Q: Which surface of the target, Immunity protein 27 from Bacteroidota, does this nanobody cover?

Target: MEKEIIGKWIFKNGEVIPDSNCFLIKSMIKNDLKEIKVSEDGWIKQYEDKNGIIWELTYPESHLQGGGPPKLRQIK

Starting nanobody: QVQLQESGGGLVQPGGSLRLSCAASGSVSGIIQPGWYRQTPGNQRELVATILSGGSTYYADSLKGRFTISRENAENTVYLQMNSLKPEDTAIYYCKYKLFDKPEFLEDYWGQGTQVTVSS

Co-folded model of the target and the binder:
């Protein structure tokens, strides 16, 4: 239904690890979504689910260190 | 692919110092968390020190004040300064880098290890 899933990296016992939303996004991309567009630099992707809903994958914090946790947002 | 090269290990007397370095090469964009671990025979690798993306440092409690981790971002190199060395610091020291890799998000890469021996 709604509308964005925001991944975060958490620090636990000396390790940076992905949170449950990071794993959910990865699972959706692998199992439920089909890639339909990729930006020229590869940092923004669009996917379609089986109901025709369009999702956008971004990495909002990636400018800080050349990578960051993912965000998946419904755009259509 | 990423390759990690440790250096600076060796034999040193108690009370001495060593500086370990770990240079990363290859496809090294997106380094998230460099760090140092150590391992003695029959035991699991234990964290020694790591640097967070914001530059804060984190150390294992048992090493208080004797070891310092630092990072040279322009050369993808991390250092471990080890002072006041004791025989119980004898171990194989490994560097580890945690890297960002789309869509996997985070991947761990390990060096092959460098021996540190503290003995009189």

A: It covers the target's strands around Trp9, Phe11, Glu15 and Val16, helical Lys26, and loops bearing Trp43, Tyr59 and Gln65. All structures and binding effects here come from computation, not measurement. Numbering runs sequentially along each chain, without an antibody scheme.

Q: The first trial mutates the nanobody's CDR2 and CDR3 with p.Tyr58Ala/p.Leu106Glu. What happens?

A: It heavily underperforms in silico, with no dependable pose. Alanine lacks the ring that rests on target Phe11 and Gly14, while glutamate brings charge to leucine's hydrophobic site at target Trp9, Val16 and Ile17.

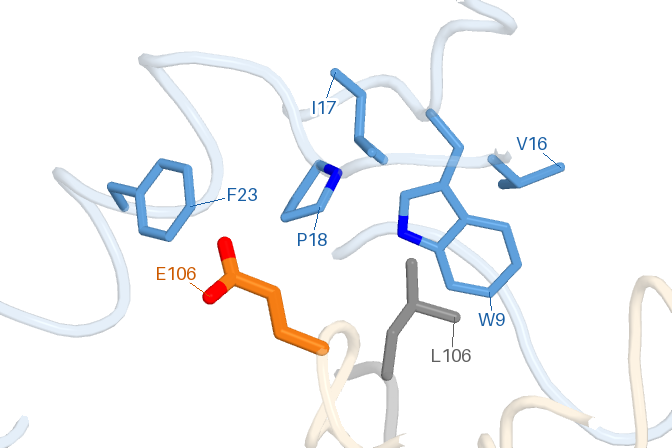
Overlaid on the earlier pose, p.Leu106Glu appears near target Trp9, Val16 and Ile17 (old side chain gray, new orange, target blue). Only one of the repeated predictions is pictured each time, with dashes for its possible hydrogen bonds; the discussion ignores those that don't recur across predictions.

Q: And p.Lys102Ile/p.Leu106Gly, both in CDR3?

A: It scores far below the starting design, and its placement is uncertain. The original lysine lies along target Trp43 and Tyr59 and hydrogen-bonds to the Gly42 backbone. Isoleucine cannot supply that side-chain bond, and glycine removes leucine's packing surface.

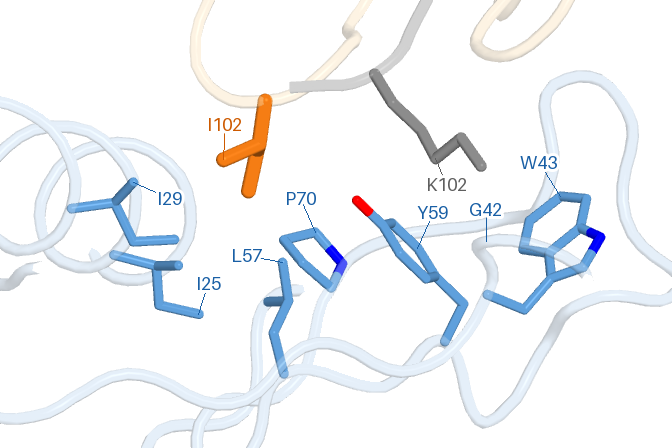
p.Lys102Ile is shown with target Gly42, Trp43 and Tyr59.

Q: What about p.Ser53Thr/p.Tyr58Arg/p.Lys102Ser?

A: It is predicted to diminish binding sharply, leaving no reliable geometry. The binder's Ser53 only grazes target Gln65, so losing the tyrosine ring or lysine's reach seems a likelier cause.

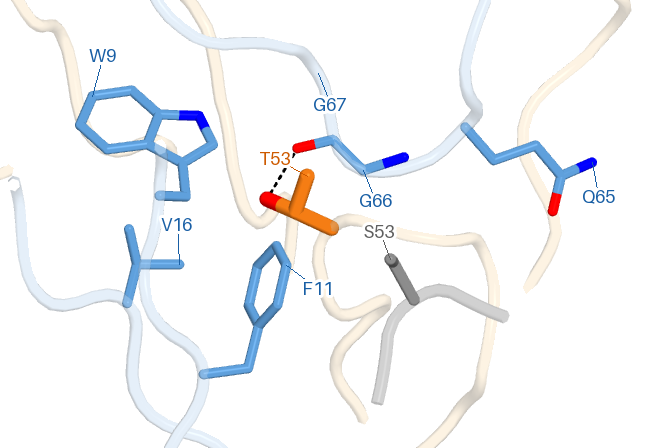
p.Ser53Thr is shown near target Gln65 and Gly66.

Q: How does p.Tyr58Asp/p.Leu106Arg fare?

A: The modelled interface deteriorates severely. No pose is trustworthy, but both mutations put charges where the binder meets nonpolar surface, at target Phe11 and around Trp9.

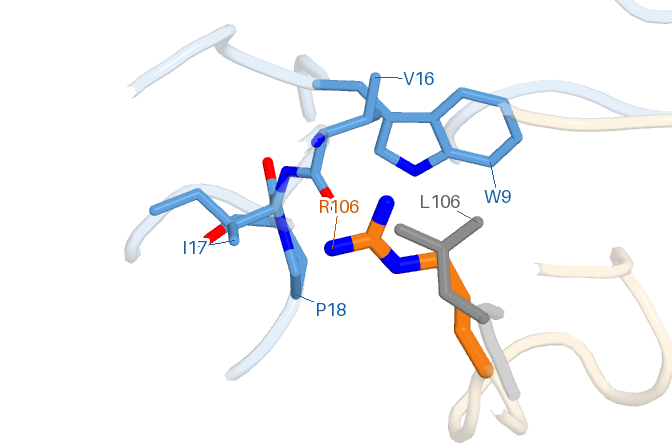
p.Leu106Arg is overlaid on the earlier pose beside target Trp9, Val16 and Ile17.

Q: What does p.Phe100Gln/p.Leu106Met do in CDR3?

A: It scores below the starting design, without a settled pose. The binder's Phe100 nestles among target Trp9, Trp43, Tyr59, Gly67 and Gly68, which probably suit a nonpolar ring better than a polar amide. Methionine stays hydrophobic but changes shape.

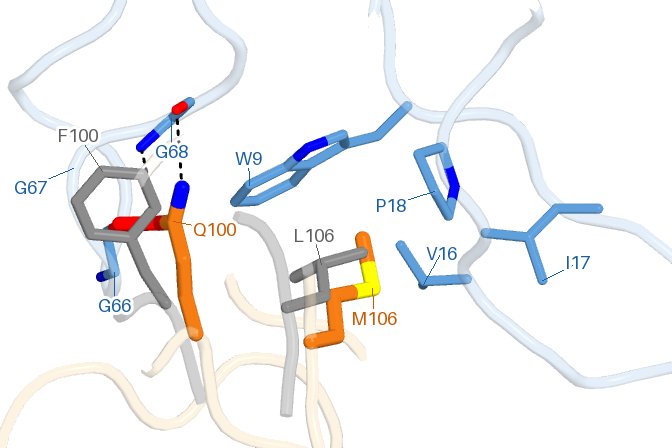
p.Phe100Gln/p.Leu106Met is shown with target Trp9, Val16 and Gly67.

Q: How about p.Ile32Leu/p.Phe100Tyr/p.Phe105Ile, spanning CDR1 and CDR3?

A: It is predicted to be very damaging, and the pose is unresolved. The mutations shift a branch beside target Trp9 and Gln65, add a hydroxyl in the aromatic pocket, and remove a ring from beside target Lys26. Even modest changes may spoil a close fit.

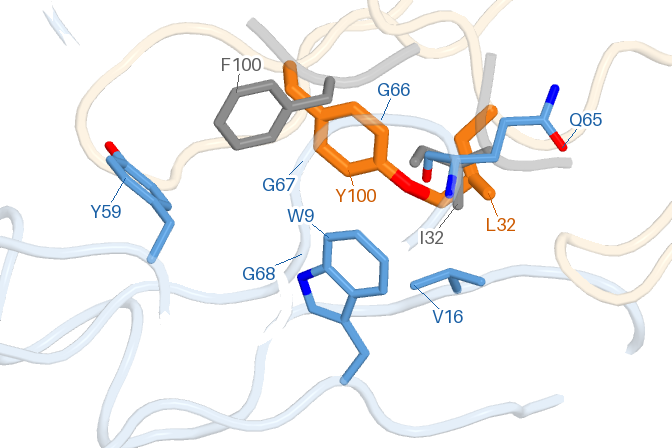
p.Ile32Leu/p.Phe100Tyr is shown with target Trp9, Tyr59 and Gln65.

Q: And p.Gly30Asn/p.Phe105Trp, in the same loops?

A: It outperforms the starting design in silico and becomes the current lead. Where phenylalanine meets only target Lys26, tryptophan also reaches Trp9, Cys22, Ile25, Pro70 and Tyr59, hydrogen-bonding to the last. Glycine merely brushes the target's Gln65 loop, whereas asparagine hydrogen-bonds to its backbone at Ser62, Leu64, Gly66 and Gly67. A larger ring and an added amide could both help.

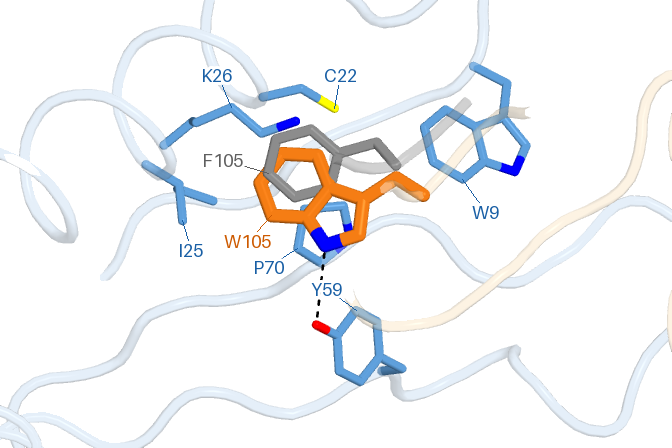
p.Phe105Trp is shown among target Cys22, Ile25, Lys26, Tyr59 and Pro70.

Q: What comes of p.Tyr58Val/p.Phe100Asp?

A: It scores far below the current lead, with no credible pose. Valine offers target Phe11 less surface, and aspartate would presumably be costly to bury beside target Trp9 and Trp43.

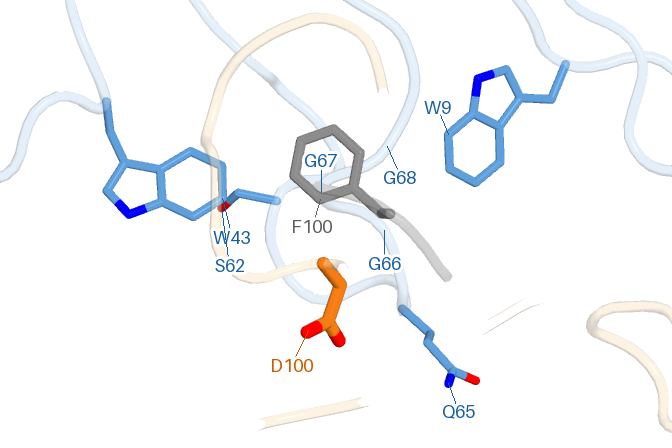
p.Phe100Asp is shown near target Trp9, Trp43 and Gly68.

Q: And p.Leu52Ile/p.Lys98Asn/p.Phe100Val?

A: The modelled interface deteriorates greatly, and the binder cannot be placed reliably. Asparagine gives up lysine's salt bridge to target Glu15, valine probably underfills the aromatic pocket, and isoleucine reshapes a contact with target Phe11.

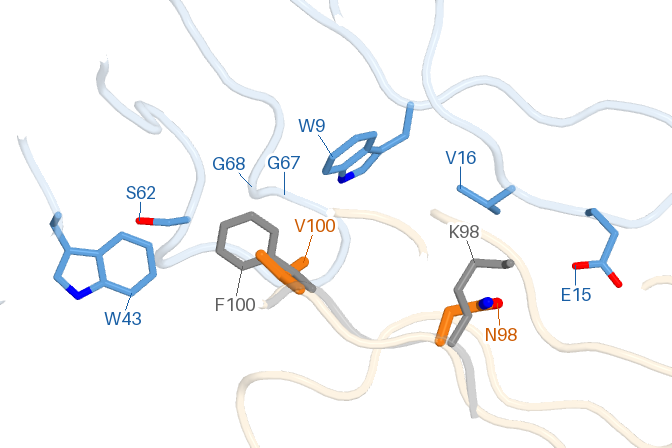
p.Lys98Asn/p.Phe100Val is overlaid on the earlier pose near target Trp9, Glu15 and Trp43.

Q: What about p.Gly54Asp/p.Lys102Arg?

A: It is predicted to boost binding, and both mutations carry forward. In the preceding lead, lysine touches target Trp43 and bonds to the Asp41 backbone. Arginine bonds to the Gly42 backbone and lies against both Trp43 and Tyr59, plausibly because its flat, charged tip suits aromatic rings. Binder position 54 makes no lasting contact either way, though its contribution is not isolated.

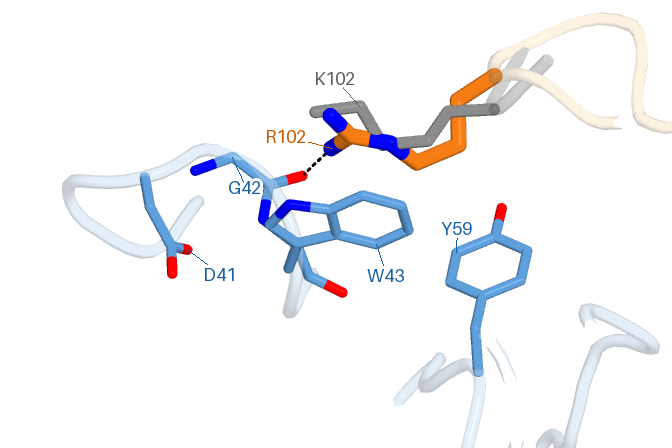
p.Lys102Arg is shown with target Asp41, Gly42, Trp43 and Tyr59.

Q: How does p.Ile32Val/p.Glu104Asp compare?

A: It underperforms the current lead in silico. The smaller valine keeps target Val16 but loses Trp9 and Gly66. Glutamate's backbone hydrogen bond to target Lys26 gives way to a glancing contact from aspartate.

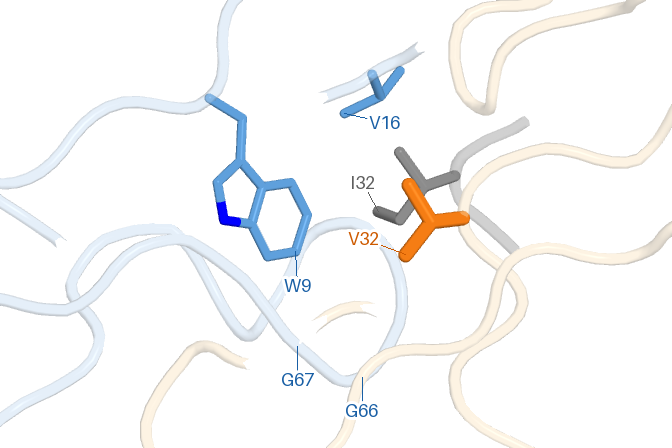
p.Ile32Val is shown near target Trp9, Val16 and Gly66.

Q: And p.Ile32Leu/p.Gln33Lys/p.Ser53Val?

A: It is predicted to be strongly damaging, with no clear pose. The binder's Gln33 hydrogen-bonds to the backbone of target Gly14 and Val16; lysine, unlike an amide, cannot both donate and accept. Leucine and valine may also alter packing at target Trp9 and Gln65, respectively.

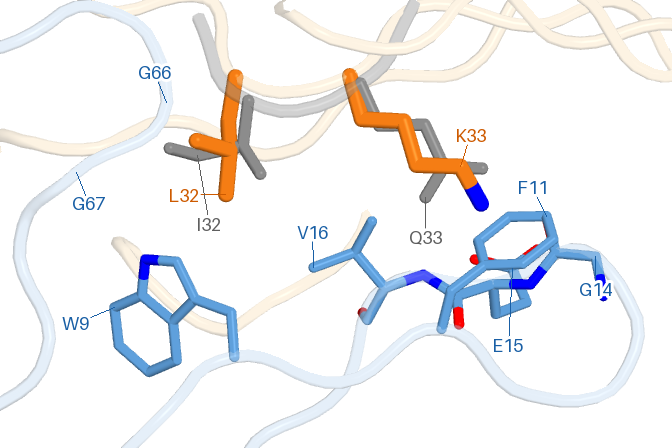
p.Ile32Leu/p.Gln33Lys is overlaid on the earlier pose beside target Trp9, Gly14 and Val16.

Q: What does p.Asn30Leu/p.Ile32Gln do in CDR1?

A: It scores far below the current lead, its placement doubtful. Leucine cannot reproduce asparagine's bonds to the backbone of target Leu64 and Gly66, while glutamine brings polarity against target Trp9 and Val16.

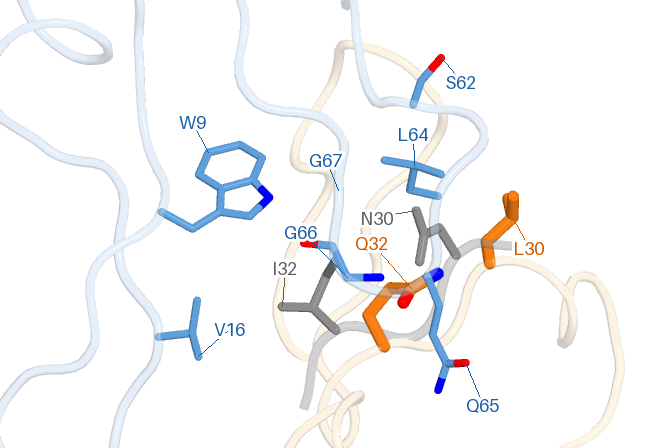
p.Asn30Leu/p.Ile32Gln is overlaid on the earlier pose near target Trp9, Leu64 and Gly66.

Q: How about p.Ile32Val/p.Pro103Ala?

A: The modelled interface improves, making this the current lead. Valine loses target Trp9 but this time keeps Val16 and Gly66. Alanine drops proline's faint touch on target Lys26, and binder Arg102 gains a bond to the target's Asp41 backbone. Removing proline may let CDR3 settle; valine's earlier result cautions against crediting it alone.

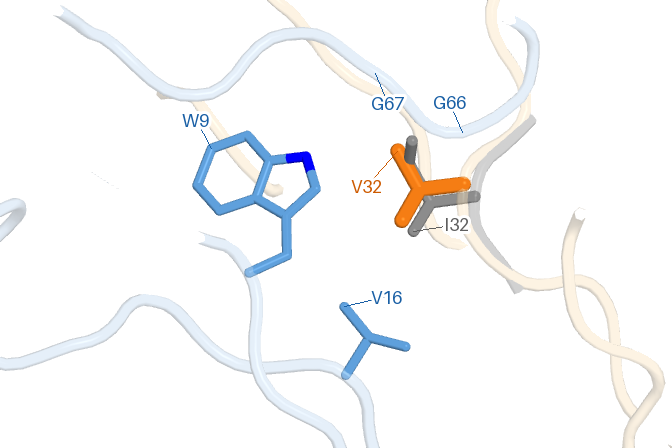
p.Ile32Val is shown beside target Trp9, Val16 and Gly66.

Q: What happens with p.Leu52Phe/p.Ser53Ala/p.Lys98Gly?

A: It is predicted to diminish binding drastically, and no convincing pose emerges. Glycine removes lysine's salt bridge to target Glu15 and its packing against Val16. In CDR2, phenylalanine may crowd target Phe11, and alanine trims the serine resting on target Gln65.

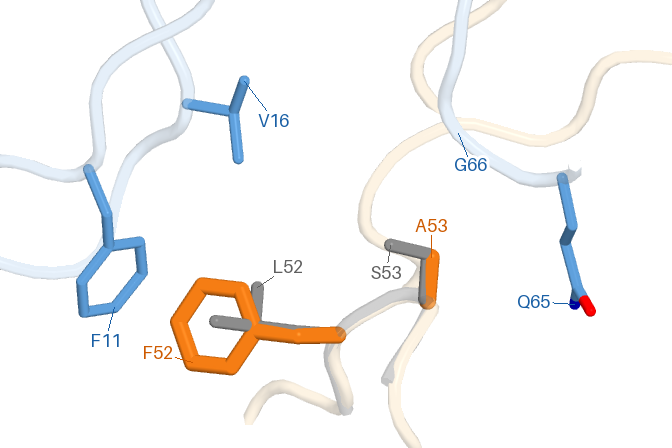
p.Leu52Phe/p.Ser53Ala is overlaid on the earlier pose near target Phe11 and Gln65.

Q: And p.Asp101Thr/p.Glu104Asp/p.Glu107Lys, all in CDR3?

A: It is predicted to be advantageous and is kept. Aspartate again trades the backbone bond to target Lys26 for a slight touch, and binder positions 101 and 107 lack stable contacts before and after. The loop becomes less acidic, but the contacts do not explain the gain.

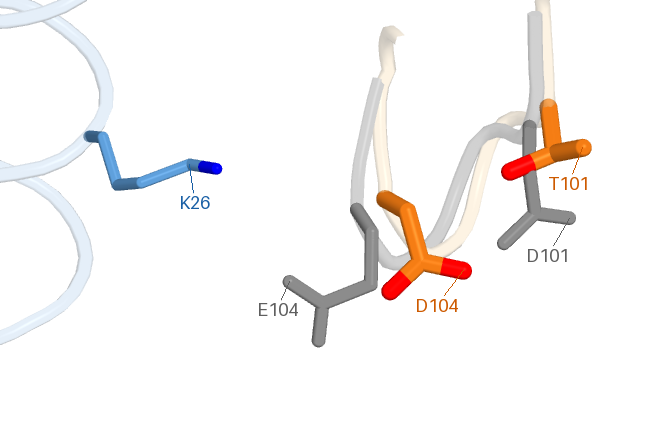
p.Asp101Thr/p.Glu104Asp is shown with target Lys26.

Q: Which design is best overall?

A: That last one, which scores far above the start and has a confidently modelled interface. It carries p.Gly30Asn/p.Ile32Val/p.Gly54Asp/p.Asp101Thr/p.Lys102Arg/p.Pro103Ala/p.Glu104Asp/p.Phe105Trp/p.Glu107Lys.

Final nanobody: QVQLQESGGGLVQPGGSLRLSCAASGSVSNIVQPGWYRQTPGNQRELVATILSDGSTYYADSLKGRFTISRENAENTVYLQMNSLKPEDTAIYYCKYKLFTRADWLKDYWGQGTQVTVSS

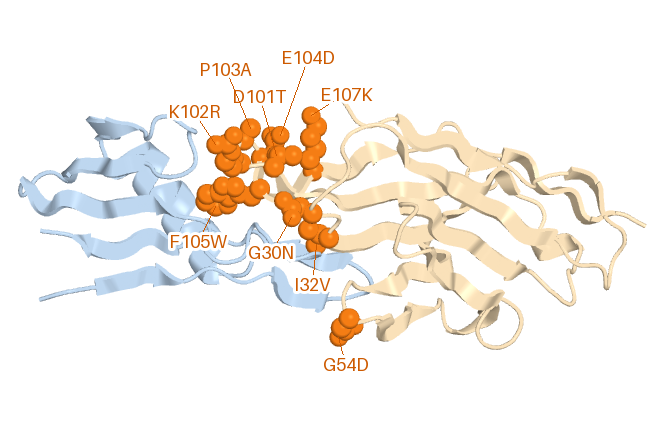
The whole final complex is shown with the target pale blue, the binder pale orange, and side chains that differ from the start as orange spheres.

Q: What does this target want from a binder?

A: The predictions favor a hydrophobic CDR3 core: Phe100 against target Trp43 and Tyr59, Trp105 between the target's helix and Tyr59, and Leu106 on target Trp9 and Val16. Binder Val32 adds compact nonpolar packing, while Leu52 and Tyr58 cover target Phe11.

Around that core, they favor polar partners. Binder Lys96, Lys98 and Tyr37 engage target Glu15, the amides of binder Asn30 and Gln33 bond to target backbone, and binder Arg102 combines backbone bonds with aromatic packing.

They disfavor charges or small side chains at binder positions 58, 100 and 106, and losing the positive charge at 98 or 102. Because every trial combines mutations, these individual preferences remain inferences.